# Designing a minibinder against an actinomycete dehydratase

Target, 3-hydroxyacyl-[acyl-carrier-protein] dehydratase from Actinomycetes: MSAVPAAIRAEVSVRPDDPVFAGHYPGFPILPGLFLLEYVHTTTGIEALPTAVDRVKFVRPVYPGDQVVLDIGFSRDGDEVRCDATASVDADVVAEFRLRYPEGAK

Starting binder, 73 residues: SIKLEELNKKPIPEAIVRNEDTKKSYDVTKLGKLSEIKKKAKEVKKEEGGEIRLWILYLDKEGNMKAVIQKIN

The site combines a helical stretch of the target (G33, L34, F35, L37, E38, H41), a strand edge (V53 to F58) and nearby residues including V20, P32, L49 and P50. The binder's first three strands face the helix, while its fourth pairs with the target strand through backbone hydrogen bonds from M65 and A67.

Every structure and outcome here is computed by structure prediction, and no binding was measured. Each variant is built on the current lead, the best design so far, and compared with it. Swaps always refer to the binder.

## Variant 1: A15V, S25A, I69L

A15 grazes target L34, S25 rests on target F35, and I69 covers target L49 and P50. The predicted effect is negative. All the new side chains keep the same partners, so the contacts do not explain the loss.

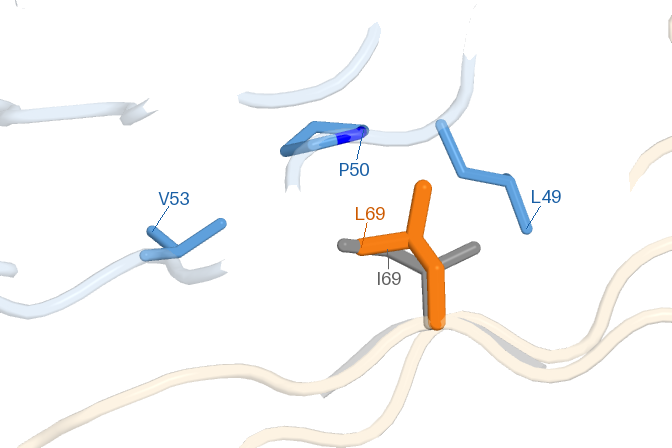
I69L beside target L49, P50 and V53, with the old side chain gray, the new one orange and target residues blue. Each close-up shows one of several predicted models, with close polar atoms joined by dashes; some don't hold up in repeat predictions, and the text doesn't count them.

## Variant 2: E14N, K30A, K66F

E14, in the first strand, lies against target P32 and L34 and hydrogen-bonds to the backbone of G33 and L34. Loop residue K30 brushes target G23, and K66 leans on target D54.

This variant ranks far worse. F66 still meets D54 and A30 has no steady partner, while N14 keeps only its L34 contact. The lost hydrogen bonds are a likely cause: asparagine is shorter than glutamate and lacks its charge.

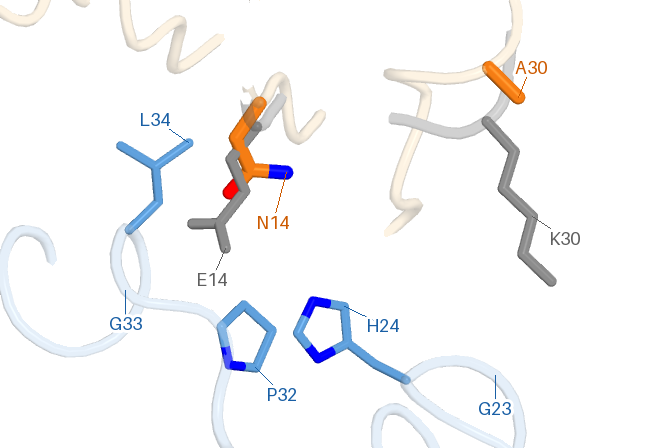
E14N and K30A with target G23, H24 and P32 to L34.

## Variant 3: D27N, M65I

D27, in the second strand, lightly contacts target V20 and H24. M65 pairs with the backbone of target V56 and lies across V56 and F58.

The pair comes out far behind in the prediction. N27 settles against target H24 and P32, and binder I16 also reaches P32, but I65 loses both F58 and the backbone bond. A short, branched side chain may fit this strand edge poorly.

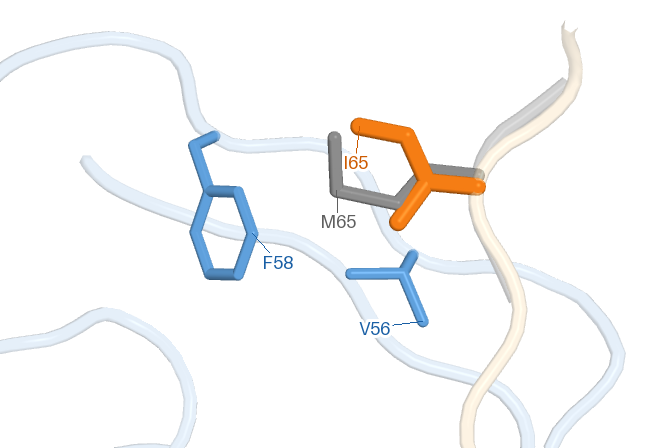
M65I with target V56 and F58.

## Variant 4: L57M, I69M

L57, in the third strand, sits among target L34, V56 and F58, and I69 covers target L49 and P50. The variant is expected to be a weaker binder. M69 keeps its partners, but M57 loses V56, suggesting that leucine's branched tip fills this hydrophobic patch better.

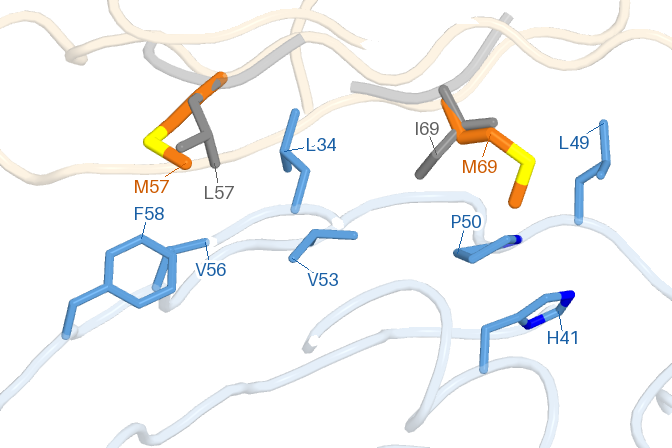
L57M and I69M with target L34, L49, P50, V56 and F58.

## Variant 5: E14Y, M65V

These swaps replace the glutamate bonded to target G33 and L34 and the methionine spanning target V56 and F58. They are predicted to be severely damaging. The binder can no longer be placed reliably, so new contacts are unknown. Both positions also feature in earlier large losses, and either could be responsible.

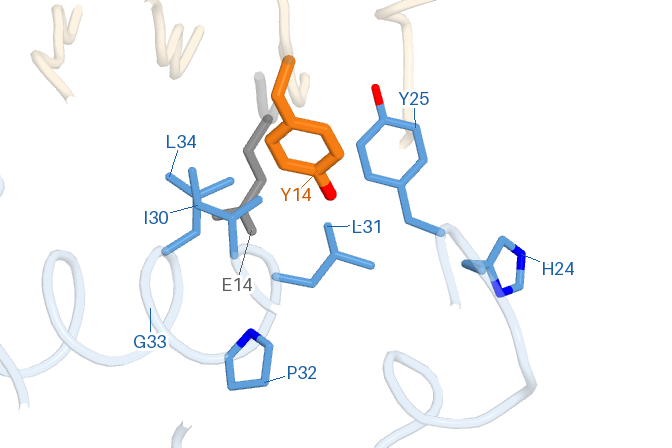
E14Y near target H24, P32, G33 and L34.

## Variant 6: K66Y, A67V

In the fourth strand, K66 touches target D54, and A67 nestles against target V53 while bonding to its backbone. The variant ranks far worse, with no dependable binding geometry. Extra bulk at 67 could push the paired strands apart, though Y66 may also contribute.

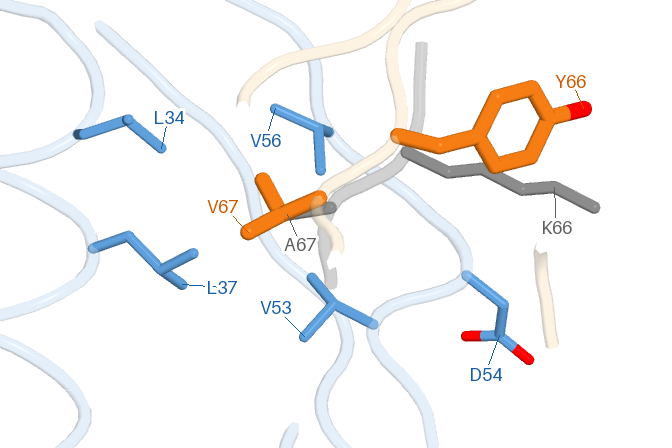
A67V and K66Y with target L37, V53, D54 and V56.

## Variant 7: S25Y, I56V

S25 touches target F35, and I56 only skims target L34. The predicted effect is positive, and this becomes the current lead. Y25 keeps F35, reaches target V20 and hydrogen-bonds to its backbone, while V56 still just skims L34. The larger aromatic surface probably explains the gain, although the swaps are not tested separately.

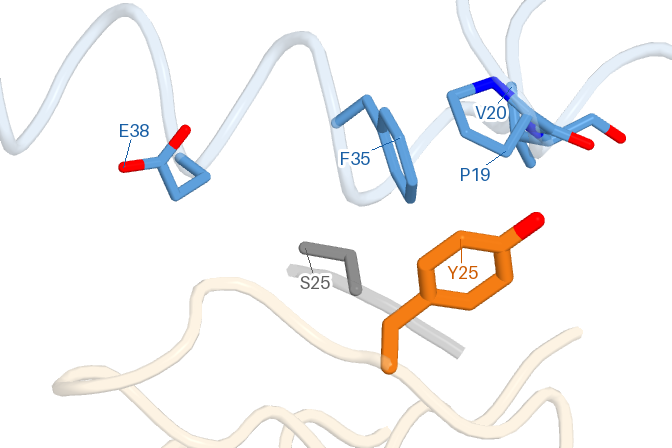
S25Y with target P19, V20, F35 and E38.

## Variant 8: I16F, L57Y, A67Q

I16 lies on target L34 and F35, L57 on target L34, V56 and F58, and A67 on target V53. The variant falls far behind in the prediction and has no trustworthy placement. Every swap adds bulk within the interface, so crowding is plausible.

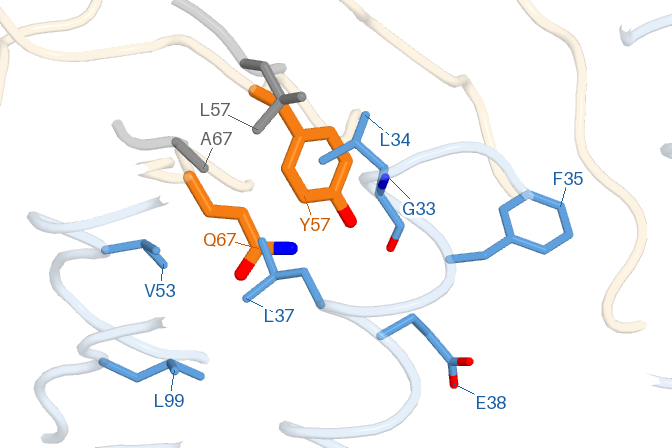
L57Y and A67Q, laid onto the earlier design's pose, with target L34, L37 and V53.

## Variant 9: A15K, W55Y

A15 is in faint contact with target L34, while W55, in the third strand, spreads over target L34, L37 and E38. Together the swaps rank worse.

K15 finds no steady partner, and Y55 gives up L37, which binder I69 now touches. The binder shifts, and E14 loses target P32 and its hydrogen bonds to G33 and L34. That disruption may be the main cost.

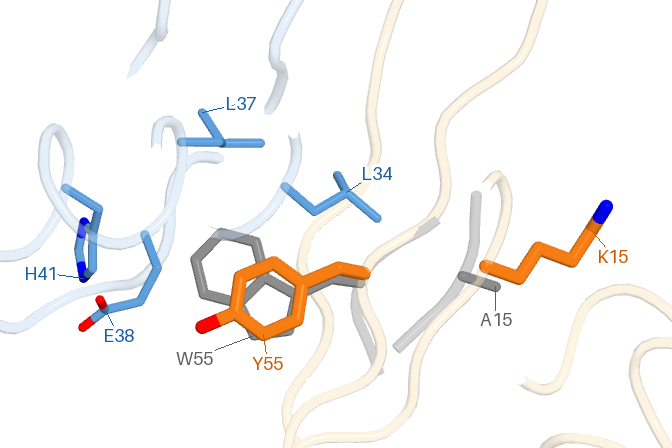
W55Y and A15K with target L34, L37, E38 and H41.

## Variant 10: W55Y, V56I

W55, on target L34, L37 and E38, again becomes tyrosine, and V56, at the fringe of target L34, returns to isoleucine. This combination is predicted to be advantageous and becomes the current lead.

Y55 again cedes L37 to binder I69, but E14 keeps its bonds, and binder S1 gains target T51. Tyrosine can therefore be accommodated, which points to K15 or the valine at 56 in the previous loss.

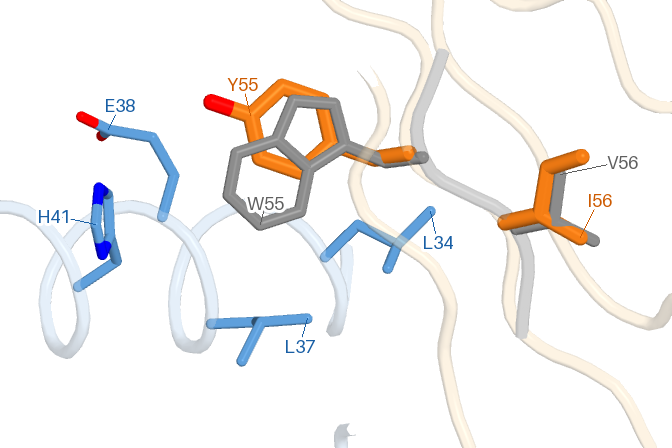
W55Y and V56I with target L34, L37, E38 and H41.

## Variant 11: K10A, I16H, Y55W

Loop residue K10 has no steady target partner, I16 rests on target L34 and F35, and Y55 meets target L34 and E38. The variant is expected to be a stronger binder and takes over as the current lead.

H16 keeps isoleucine's partners and adds a hydrogen bond to target E38. W55 regains L37, and E14 closes against target G33. Binder R18 stops lying against E38 but keeps its salt bridge, and binder Y25 loses its bond to V20. Histidine plausibly suits this border between hydrophobic and acidic surface, though the credit cannot be divided among the swaps.

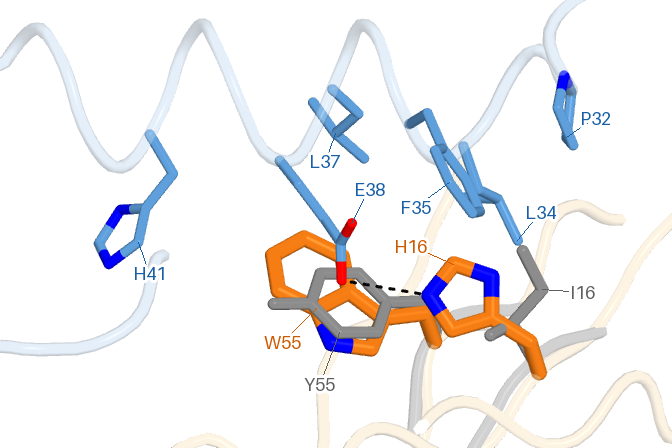
Y55W and I16H with target L34, F35, L37 and E38.

## Variant 12: S1Q, H16K, R53T

S1 grazes target T51, H16 bridges target L34, F35 and E38, and R53 lies on target L49. The predicted effect is negative.

Q1 and T53 keep their partners. K16 forms a salt bridge with E38 but loses F35. Binder R18 lies against E38 again, and binder E20 no longer sits near that like charge. These apparent electrostatic gains may not make up for losing the ring against F35.

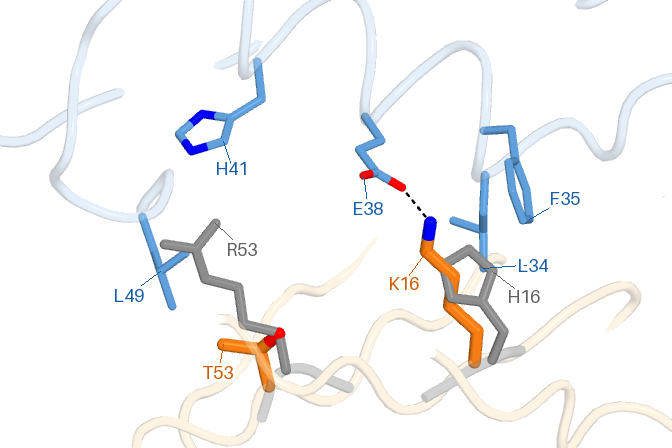
H16K and R53T with target L34, F35, E38 and L49.

## Variant 13: A15G, R18N, Q70M

A15 and Q70 brush target L34 and L49 respectively, and R18 forms a salt bridge with target E38. The swaps are predicted to be highly damaging.

None of the new residues holds a steady contact. The binder moves, H16 loses its bond to E38, and E14 no longer lies against target G33. Removing the salt bridge probably matters, and glycine may also loosen the first strand.

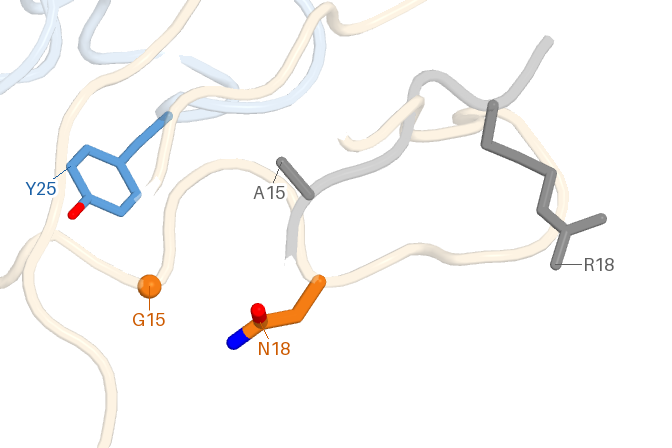
R18N and A15G near target Y25, with the old binder laid onto the new pose.

## Variant 14: S1H, W55R, K66F

S1 skims target T51, W55 covers target L34, L37 and E38, and K66 touches target D54. This variant ranks far worse, and its placement is uncertain. Arginine might pair with E38, but is probably a poor substitute for an aromatic ring over the leucines. F66, also present in variant 2, is another suspect.

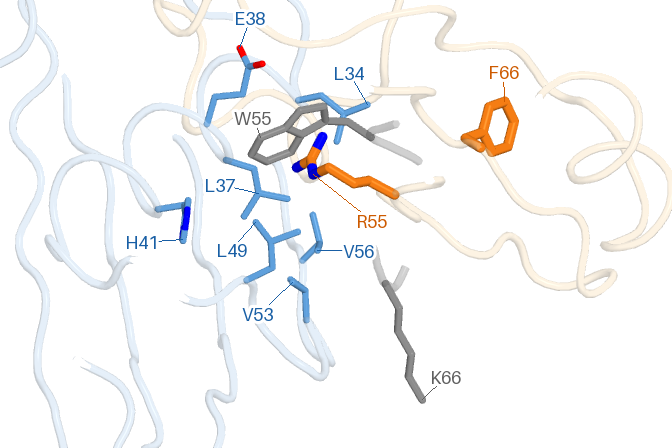
W55R and K66F, laid onto the earlier design's pose, with target L34, L37, E38 and H41.

## Variant 15: E14D, R18H

E14 lies along target P32, G33 and L34, bonding to the backbone there, and R18 pairs with target E38. The variant is expected to be a much weaker binder.

D14 keeps only its L34 contact, as asparagine did, suggesting that charge without glutamate's reach is insufficient. H18 replaces the salt bridge with a hydrogen bond, and H16 loses its own bond to E38.

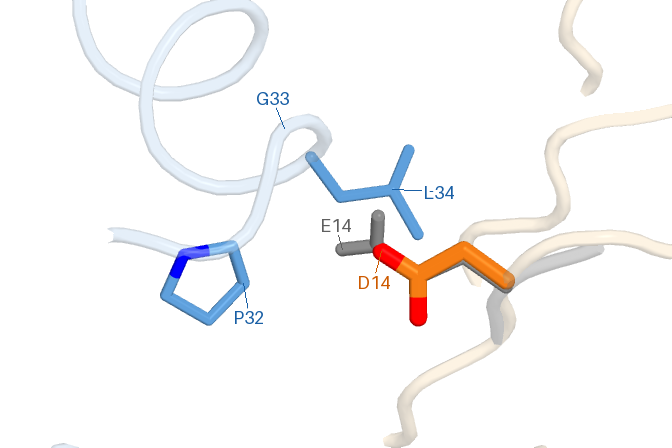
E14D with target P32, G33 and L34.

## Variant 16: S1P, R18K, K71M

S1 and K71 make glancing contact with target T51 and L49 respectively, while R18 is salt-bridged to target E38. The variant comes out behind in the prediction.

P1 and M71 remain marginal. K18 lies against E38 and preserves the salt bridge, yet the H16 hydrogen bond disappears. Arginine may be better at sharing E38 with the histidine.

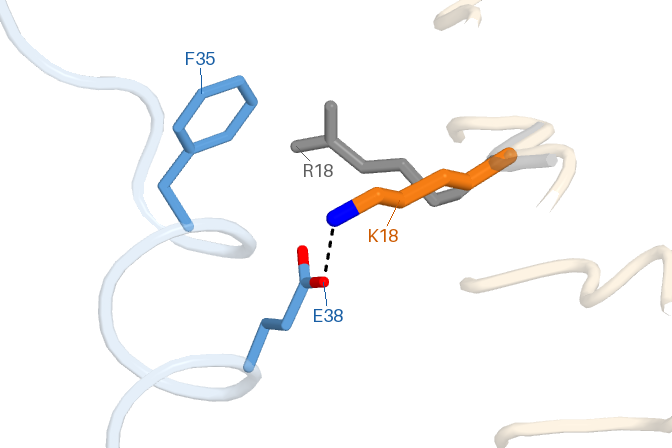
R18K with target F35 and E38.

## Variant 17: H16W, R18E, A67L

H16 touches target L34 and F35 and joins R18 in engaging target E38, while A67 sits against target V53. The predicted effect is strongly negative, and no reliable complex emerges. E18 would likely repel E38, and W16 and L67 could crowd the interface.

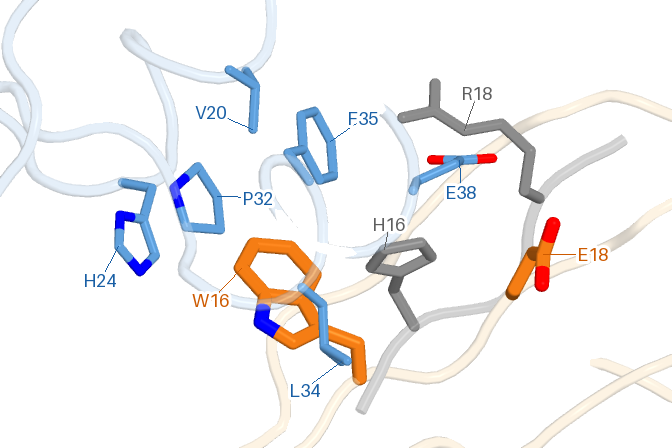
H16W and R18E with target L34, F35 and E38.

## The final design and what the target wants

Variant 11 is the best overall. It differs from the start by K10A, I16H and S25Y, ranks far better, and has a confidently predicted interface.

Final binder: SIKLEELNKAPIPEAHVRNEDTKKYYDVTKLGKLSEIKKKAKEVKKEEGGEIRLWILYLDKEGNMKAVIQKIN

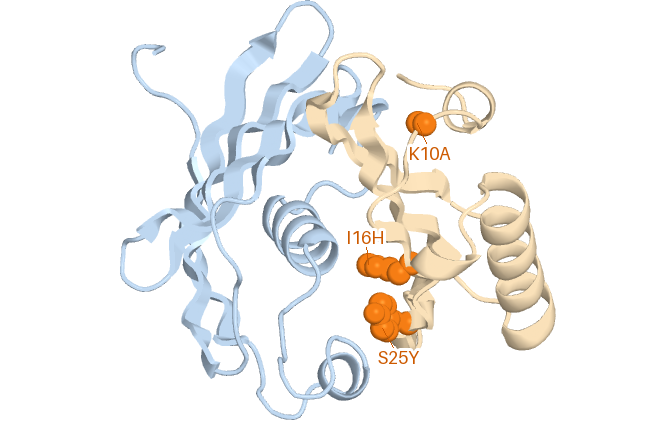
The whole final complex, with the target pale blue, the binder pale orange and side chains that differ from the start as orange spheres.

Along the target helix, the predictions favor glutamate at binder position 14, long enough to reach the backbone of G33 and L34. They favor histidine at 16 and arginine at 18 to share target E38, and tyrosine at 25 to cover target V20 and F35. Position 55 suits an aromatic ring: tryptophan reaches target L37, though tyrosine also appears in an improved design.

At the target's strand edge, they favor binder L57 and M65 against V56 and F58, a small alanine at 67 against V53, and isoleucine at 69 over L49 and P50.

The predictions argue against shortening E14, removing or reversing the charge at 18, placing isoleucine or valine at 65, putting aromatics at 66, and enlarging A67. Because every variant combines swaps, these preferences remain inferences, best supported where the same pattern recurs.